User: The target is a GIY-YIG domain-containing protein from Pseudomonadota.

Target sequence: MAFWTYMLKCADGHFYVGHSDNLEARVAAHQSGTIGGYTHCRRPVVLVWSEYFSKREEAIAAERQIKGWSRAKKRALIDGDWGLISRLARSRS

Starting antibody Fv, with each chain numbered sequentially: VH: DVQLQQSGAELVRPGASVKLSCKASGYLFLNSWIHWVKQTPVHGLEWIGAIDPLTGRDAYSQKFKGKATKTADKSSSTAYMELRSLTSEDSAVYYCTIFHMIGGFRNYWGQGTLVTVSS VL: DIVMTQSPKSMSMSVGERVTLSCKASENIDNLLSWYQQKPEQSPKLLIYGASNRKTGVPDRFTGSGSATDFTLTLSSVQAEDLADYYCGQYYRKPYTFGAGTKLELK

This is the structural model for those sequences.
Amino acid sequence: MAFWTYMLKCADGHFYVGHSDNLEARVAAHQSGTIGGYTHCRRPVVLVWSEYFSKREEAIAAERQIKGWSRAKKRALIDGDWGLISRLARSRS
Amino acid sequence: DVQLQQSGAELVRPGASVKLSCKASGYLFLNSWIHWVKQTPVHGLEWIGAIDPLTGRDAYSQKFKGKATKTADKSSSTAYMELRSLTSEDSAVYYCTIFHMIGGFRNYWGQGTLVTVSS
Amino acid sequence: DIVMTQSPKSMSMSVGERVTLSCKASENIDNLLSWYQQKPEQSPKLLIYGASNRKTGVPDRFTGSGSATDFTLTLSSVQAEDLADYYCGQYYRKPYTFGAGTKLELK
């Protein structure tokens, strides 16, 4: 069974991180406004990163990890720049 | 099963162009930066650049700027690399490859495409 | 660009020997180094990432070590199926770069 962790860029430039067992449907629900909460008032939203997992627990763990990242690290993730992610982690306060 | 499938070998003339392809599974394609790597006996492995099919963002080595153009087609889950103004120095095996660090390290390589430039 | 220097260029050895391959970076790359194995007519295969983390399925006779600029790949007891070319590559800073490789051959 497939699970995803994903990141949306919101209209205000902030990032939302979530997980789902149906990525396409979940992104569509955020975009249409049928999901309340953080993204509803910050539409339009754009999918900017996602990752596949075979287990739900892995997707949840990835979500928790990435939610805690700075904006700079989230941008580096979008760019696929693992070196920059590492350098930013080393310099964090 | 998840794979990177590359187009077949190319025998081309100097000055021509060639367009190489790398097909991935749909979810792998949208979840990954797709990297291109050149291999020759003289220079070994050289990173050409990468493209993110999800966002359209790209990056490239300065050495290959102007030689290689990368594109991606979401509908076919295929990344492309066009090499232009071919010379014998462009004869190589070209790989597409993916690597990720979230949730463990994952690395996939296509089987490679041999390009031979000869008159 | 970060220059990756591998040594030796080639090595002949007998099955069961301990082998150490060197990879040196021209500047600090933390631990963001991978080791790849490539057999004839095949694409590269990842062995080690993050300098020392063995990819799932790679035999424990393969050990990566080092940090900053000096890295090694050690095979504790070489087997016949380990005869291949070995490359290191850095993913610390673009453009990503690779060493020239070390060829392991039978004596």
């Amino acid at each position: 069974m497939a699970f995803w962790t994903y990141m949306l860029k919101c209209a205000d430039g902030h990032f939302y991180v979530g997980h789902s067992d149906n990525l396409e449907a979940r992104v569509a629900a955020h975009q249409s406004g049928t999901i309340g909460g953080y993204t509803h008032c910050r539409r339009p939203v754009v999918l900017v990163w996602s990752e596949y997992f075979s287990k739900r627990e892995e997707a949840i763990a990835a979500e928790r990890q990435i939610k805690g990242w700075s904006r700079a690290k989230k941008r580096a993730l979008i760019d696929g720049d693992w070196g920059l992610i590492s350098r930013l982690a080393r310099s964090r306060s | 099963d998840v794979q990177l499938q590359q187009s077949g070998a190319e025998l081309v003339r100097p000055g021509a162009s060639v367009k190489l392809s790398c097909k991935a599974s749909g979810y792998l394609f949208l979840n990954s930066w797709i990297h291109w790597v050149k291999q020759t006996p003289v220079h070994g492995l050289e990173w050409i650049g990468a493209i993110d099919p999800l966002t359209g963002r790209d990056a490239y080595s300065q050495k290959f700027k102007g030689k290689a153009t990368k594109t991606a087609d979401k509908s076919s889950s295929t990344a492309y690399m066009e090499l232009r103004s071919l010379t014998s120095e462009d004869s190589a095996v070209y790989y597409c490859t993916i690597f990720h660090m979230i949730g463990g390290f994952r690395n996939y390589w296509g089987q490679g495409t041999l390009v031979t430039v000869s008159s | 660009d970060i220059v990756m220097t591998q040594s030796p260029k080639s090595m002949s050895m007998s099955v069961g020997e301990r082998v150490t391959l060197s990879c040196k970076a021209s500047e600090n790359i933390d631990n963001l180094l991978s080791w790849y194995q490539q057999k004839p007519e095949q694409s590269p295969k990842l062995l080690i990432y993050g300098a020392s983390n063995r990819k799932t399925g790679v035999p424990d006779r393969f050990t990566g070590s080092g940090s900053a600029t000096d890295f090694t790949l050690t095979l504790s007891s070489v087997q016949a199926e380990d005869l291949a070319d070995y490359y290191c590559g850095q993913y610390y800073r673009k453009p990503y770069t690779f060493g020239a490789g070390t060829k392991l051959e039978l004596k």

Model: All structures and binding effects here are computed estimates, untested by experiment.

User: What happens with HC L54D, T55N and I102L plus LC Y92N?

Model: HC L54 and T55 rest on the target's L47–W49 strand, HC I102 nestles among target W49, W69, L77 and W82, and LC Y92 engages target R87 and R90. Predicted affinity decreases sharply. HC L102 stays packed and LC N92 bonds to target R87, but HC D54 and N55 lose the strand, probably because polar groups suit its hydrophobic surface poorly.

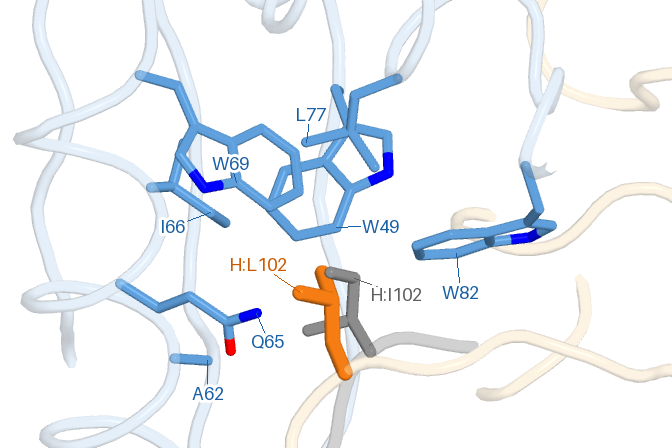
HC I102L near target W49, W69 and W82, with the old side chain gray, the new orange and the target blue. Here and below, any dashes link polar atoms that lie close in one sampled model; the discussion ignores those that don't recur across predictions.

User: How about HC N31T, M101A and I102M with LC L32T?

Model: HC N31 hydrogen-bonds to target S50, HC M101 and I102 share target W82, and LC L32 meets target G83 and S86. The mutant underperforms in silico. HC A101 and M102 still reach that tryptophan, but both threonines only graze the target, which may explain the loss.

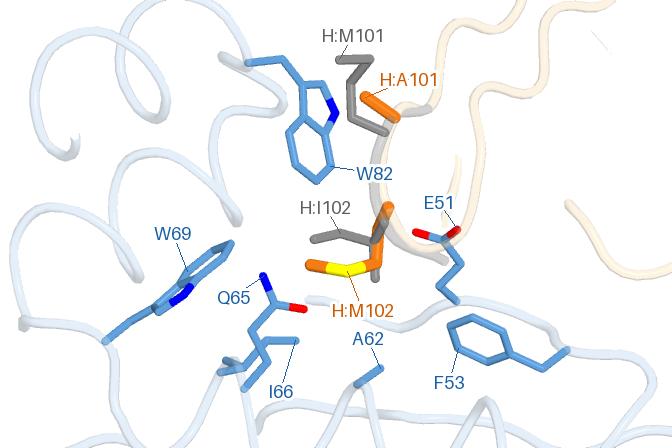
HC I102M and M101A beside target I66, W69 and W82.

User: And HC G103Q with LC Y91N?

Model: HC G103 only brushes target F53, as LC Y91 does target W82 and G83. This pair comes out ahead in the prediction and becomes the current lead. HC Q103 lies against target F53, A61 and A62 and hydrogen-bonds to Q65. LC N91 remains peripheral, so filling the space beside the glycine is the likelier cause.

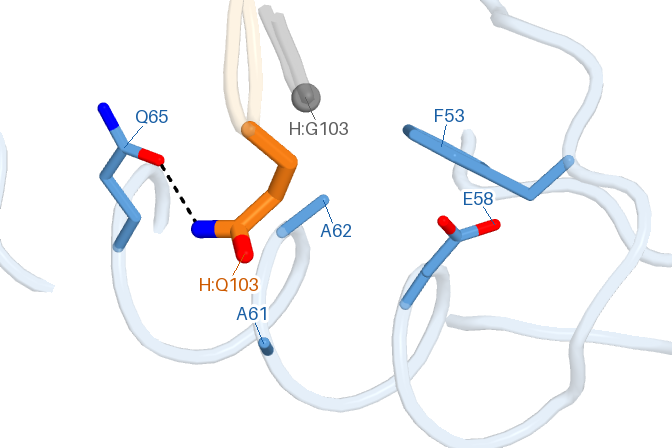
HC G103Q with target F53, A61, A62 and Q65.

User: Next, HC L30F and L54I with LC N91Y and R93K?

Model: HC L30 skims target E24, and HC L54 covers the L47–W49 strand. LC N91 contributes little, while LC R93 sits near the like-charged target R87. The calculation favors this set, making it the current lead. HC F30 packs against target L23 and E24, HC I54 extends to target S50, and LC Y91 meets target W82. LC K93 makes no lasting contact. Added packing and reduced repulsion could both contribute.

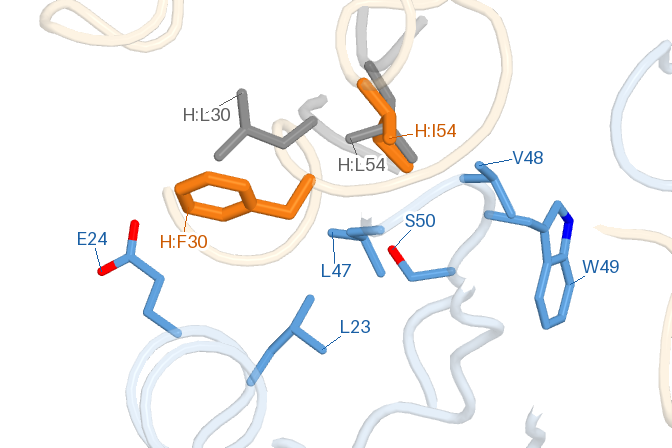
HC L54I and L30F with target L23, E24 and L47–S50.

User: What about HC N31Q and I54V with LC Y91E and Y92R?

Model: HC N31 bonds to target Y52's backbone, HC I54 covers the strand, and the LC tyrosines contact target W82, G83 and R87. The mutant falls far behind in the prediction. No reliable binding pose emerges, so contacts cannot explain why, though charges replacing two packed rings are suspect.

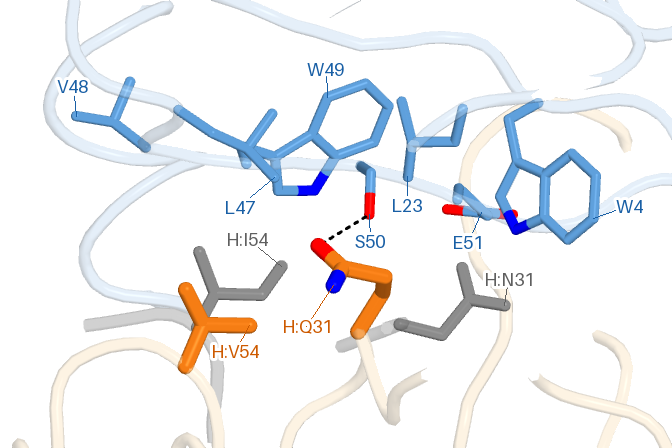
HC N31Q and I54V near target L47–E51.

User: What do HC Y27H and I54Q do?

Model: HC Y27 spans target A2, W4 and Y52, while HC I54 lies along target L47–S50. Together the mutations are expected to hurt. HC H27 loses target W4, and HC Q54 barely reaches target L47, suggesting too little hydrophobic coverage.

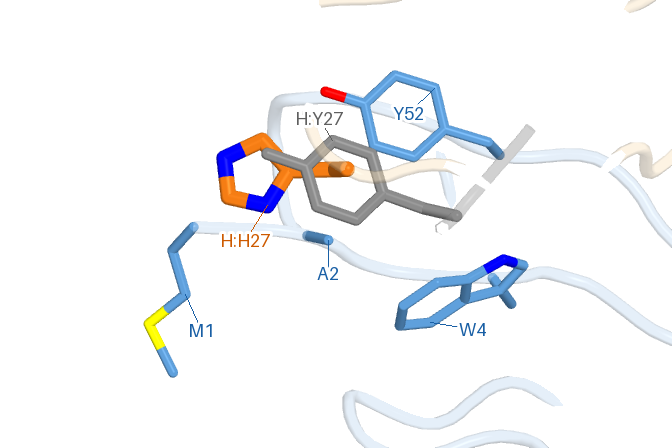
HC Y27H beside target A2, W4 and Y52.

User: And HC R57Y and I102L with LC D30Y and Y96G?

Model: HC R57 and LC D30 form salt bridges with target D79 and R90, respectively. HC I102 fills its pocket, and LC Y96 bonds to target G80's backbone. The calculation strongly disfavors this mutant. Both bridges and the backbone bond vanish, and HC L102 touches fewer pocket residues. Any of these losses could matter.

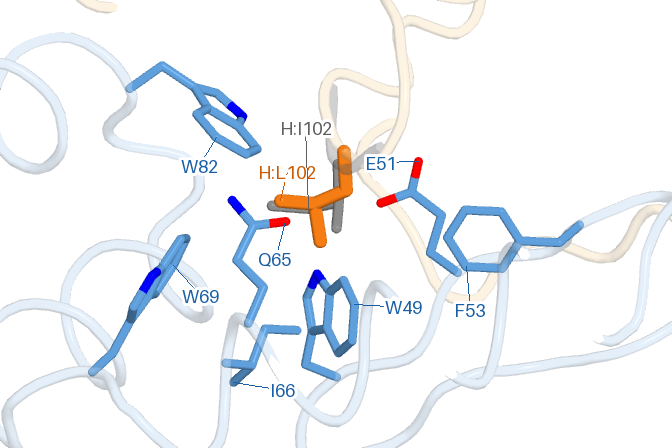
HC I102L among target W49, I66, W69 and W82.

User: How do HC F30T, N31T, Q103L and R106K fare?

Model: On the target, HC F30 contacts L23 and E24, HC N31 bonds to Y52, HC Q103 bonds to Q65, and HC R106 pairs with E51. Predicted affinity is essentially unchanged, so the current lead stays. HC K106 loses the salt bridge, but HC L103 keeps packing and the threonines bond to target W4 and E51, perhaps compensating.

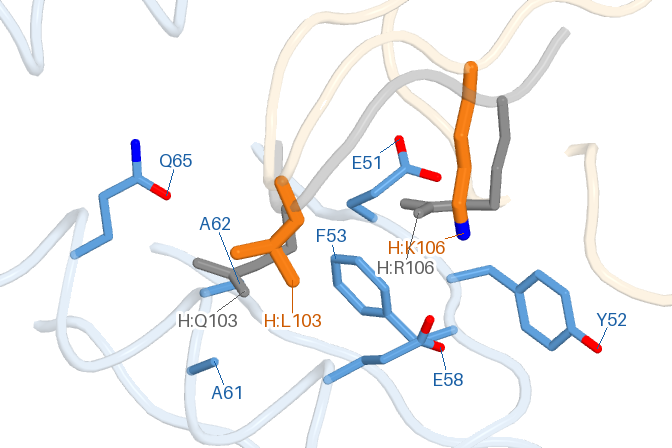
HC Q103L and R106K near target E51, F53, E58 and Q65.

User: What about HC S32R and T55A with LC Y92F and Y96D?

Model: HC S32 pairs backbones with target S50, HC T55 touches target V48, and LC Y92 and Y96 hydrogen-bond to target R87 and G80, respectively. This combination underperforms in silico. All four interactions disappear, although LC F92 holds on to target G83. Lost hydrogen bonding is a plausible cause.

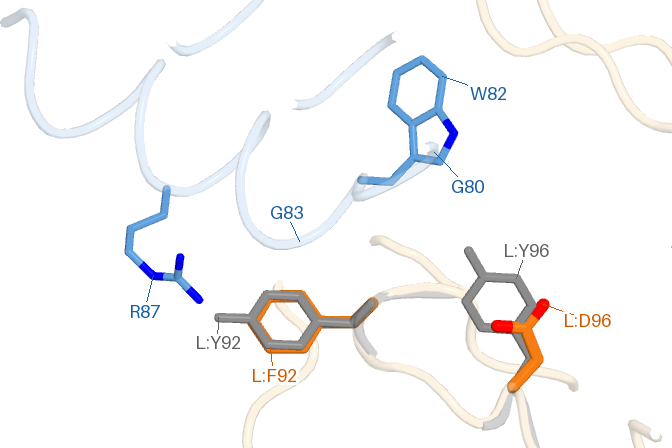
LC Y92F and Y96D with target G80, G83 and R87.

User: And HC H100Q, Q103L and R106K with LC Y96F?

Model: HC H100, Q103 and R106 line target E51–F53, and LC Y96 bonds to target G80. The prediction is about level, leaving the current lead in place. LC F96 loses its bond, but HC Q100 bonds to target Y52's backbone, HC L103 stays packed, and HC K106 pairs with target E58. The exchanges seem to balance.

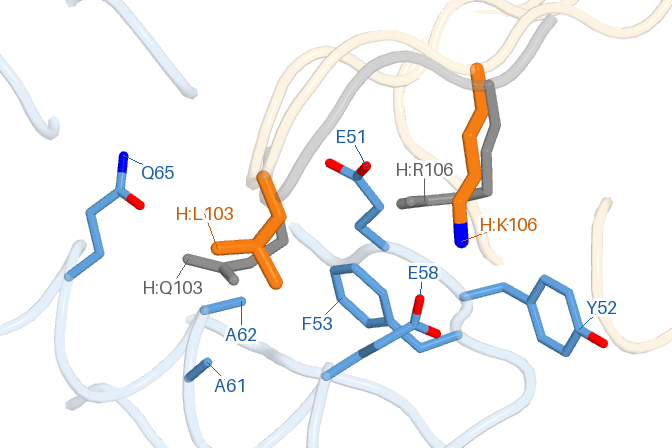
HC Q103L and R106K beside target E51, E58, A61 and A62.

User: What of HC Y27M and Q103V?

Model: HC Y27 covers target A2, W4 and Y52, and HC Q103 packs near target F53 while bonding to Q65. Predicted affinity decreases. HC M27 retains only target Y52, and HC V103 packs without the bond. Since mutants with leucine at HC 103 also lack that bond yet hold level, losing the tyrosine seems the likelier culprit.

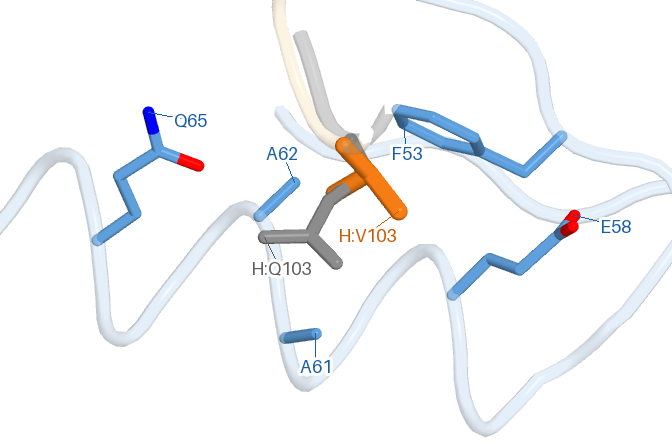
HC Q103V with target F53, A61, A62 and Q65.

User: How about HC F99W, F105E and R106K with LC Y96F?

Model: Neither HC phenylalanine has a stable target contact, HC R106 pairs with target E51, and LC Y96 bonds to target G80. The mutant outperforms in silico and becomes the current lead. HC W99 and LC F96 both pack against target W82, while HC E105 and K106 contribute little directly. Surrounding that tryptophan with rings probably helps, as may new bonds from HC H100 to target E51 and Y52.

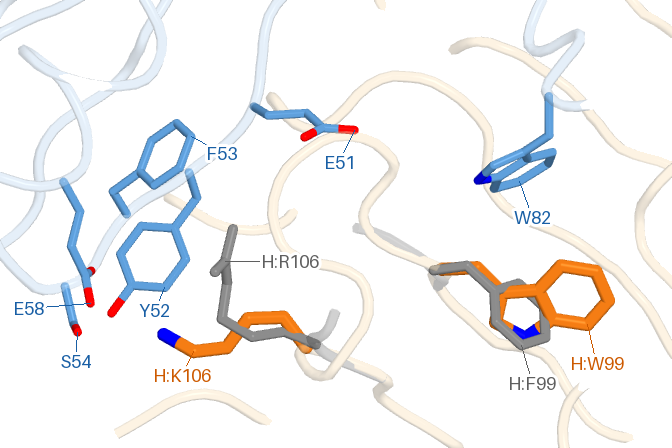
HC R106K and F99W with target E51, E58 and W82.

User: And LC D30E with Y91N?

Model: LC D30 engages target S86 and R90, and LC Y91 touches target W82. The calculation shows no real difference, and the current lead is kept. Both replacements preserve these contacts, so either acid appears to serve at LC 30.

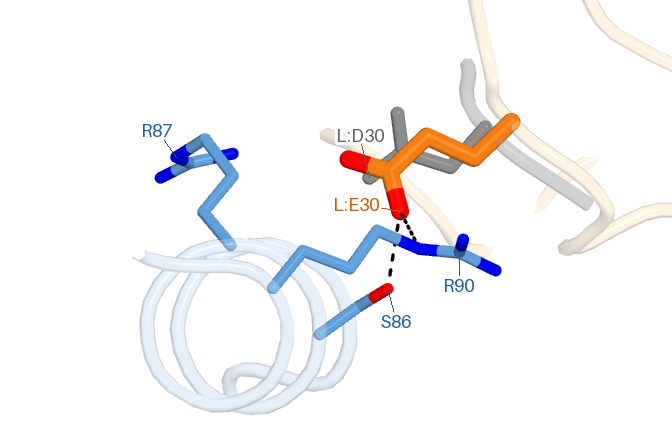
LC D30E beside target S86 and R90.

User: What about HC H100R, I102G and Y108H with LC Y92G?

Model: HC H100 bonds to target E51 and Y52, HC I102 occupies the pocket, HC Y108 skims target Y52, and LC Y92 grips target G83 and R87. These mutations are expected to hurt greatly. HC R100 gains a salt bridge to target E51, but HC H108 loses touch and the glycines give up their packing. The emptied pocket is probably costly.

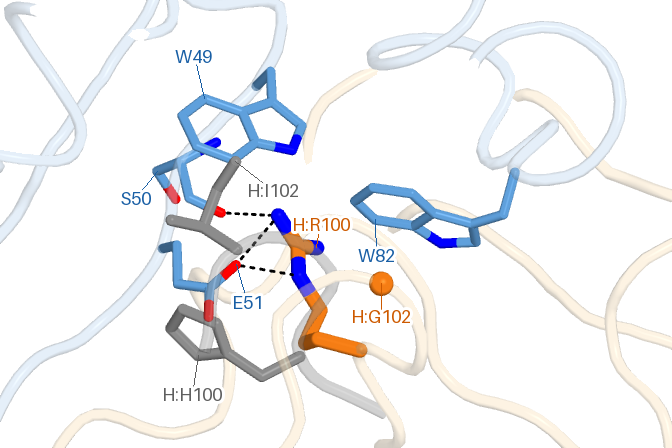
HC I102G and H100R near target W49, E51 and W82, with the old binder overlaid on the new pose.

User: How do HC N31Y and I54F compare?

Model: HC N31 bonds to target Y52's backbone, and HC I54 contacts target L47 and V48. The pair comes out behind in the prediction. HC Y31 moves to target L47 and S50, HC F54 hardly makes contact, and HC S32 loses its backbone pairing. Two bulky rings may crowd the strand.

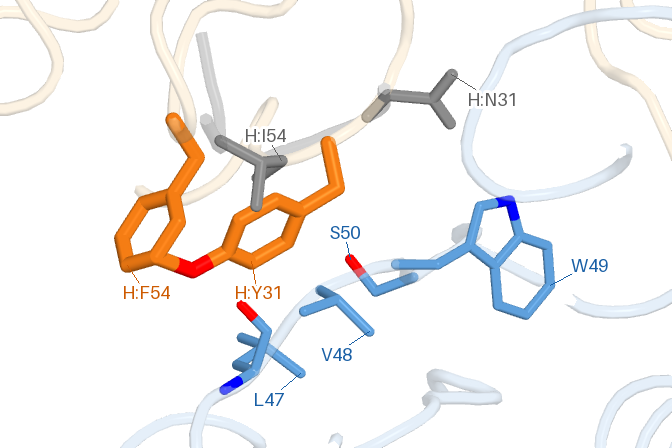
HC N31Y and I54F along target L47–S50, with the old binder overlaid on the new pose.

User: And HC Y27I, I54F and K106T with LC L32N?

Model: HC Y27 packs on and bonds to target W4, HC I54 covers target L47 and V48, HC K106 grazes target E58, and LC L32 touches target W82. Predicted affinity drops steeply. HC I27 packs without the bond, HC F54 loses target V48, HC T106 makes no steady contact, and LC N32 trades the tryptophan for a bond to target S86. Several small losses may add up, though none clearly explains the drop's size.

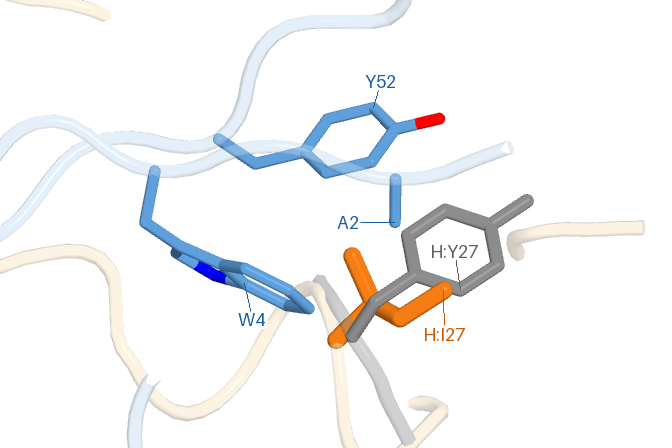
HC Y27I with target A2, W4 and Y52.

User: Which design is best overall, and what does this target want?

Model: The current lead, carrying HC L30F, L54I, F99W, G103Q, F105E and R106K with LC R93K and Y96F, comes out far ahead of the start in the prediction.

Final sequence: VH: DVQLQQSGAELVRPGASVKLSCKASGYLFFNSWIHWVKQTPVHGLEWIGAIDPITGRDAYSQKFKGKATKTADKSSSTAYMELRSLTSEDSAVYYCTIWHMIQGEKNYWGQGTLVTVSS VL: DIVMTQSPKSMSMSVGERVTLSCKASENIDNLLSWYQQKPEQSPKLLIYGASNRKTGVPDRFTGSGSATDFTLTLSSVQAEDLADYYCGQYYKKPFTFGAGTKLELK

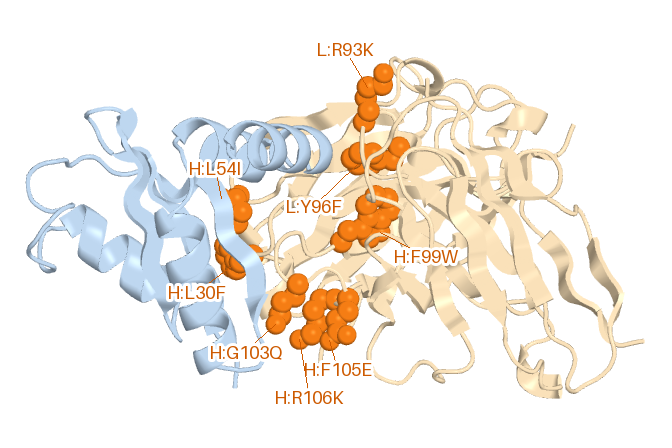
The final complex, with the target pale blue, the binder pale orange and changed side chains as orange spheres.

Because mutations come in groups, individual preferences are inferences. The predictions favor isoleucine at HC 102 in the pocket of target W49, I66 and W69, with aromatics at HC 99 and LC 96 around target W82. They favor an aliphatic HC 54 on target L47 and V48, tyrosines at HC 27 and LC 92, and glutamine or leucine at HC 103. Polar support comes from HC S32 pairing with target S50, HC R57 with target D79, and an acid at LC 30 with target R90.

The predictions argue against polar or aromatic residues at HC 54, glycine at HC 102, and giving up those two tyrosines or both salt bridges.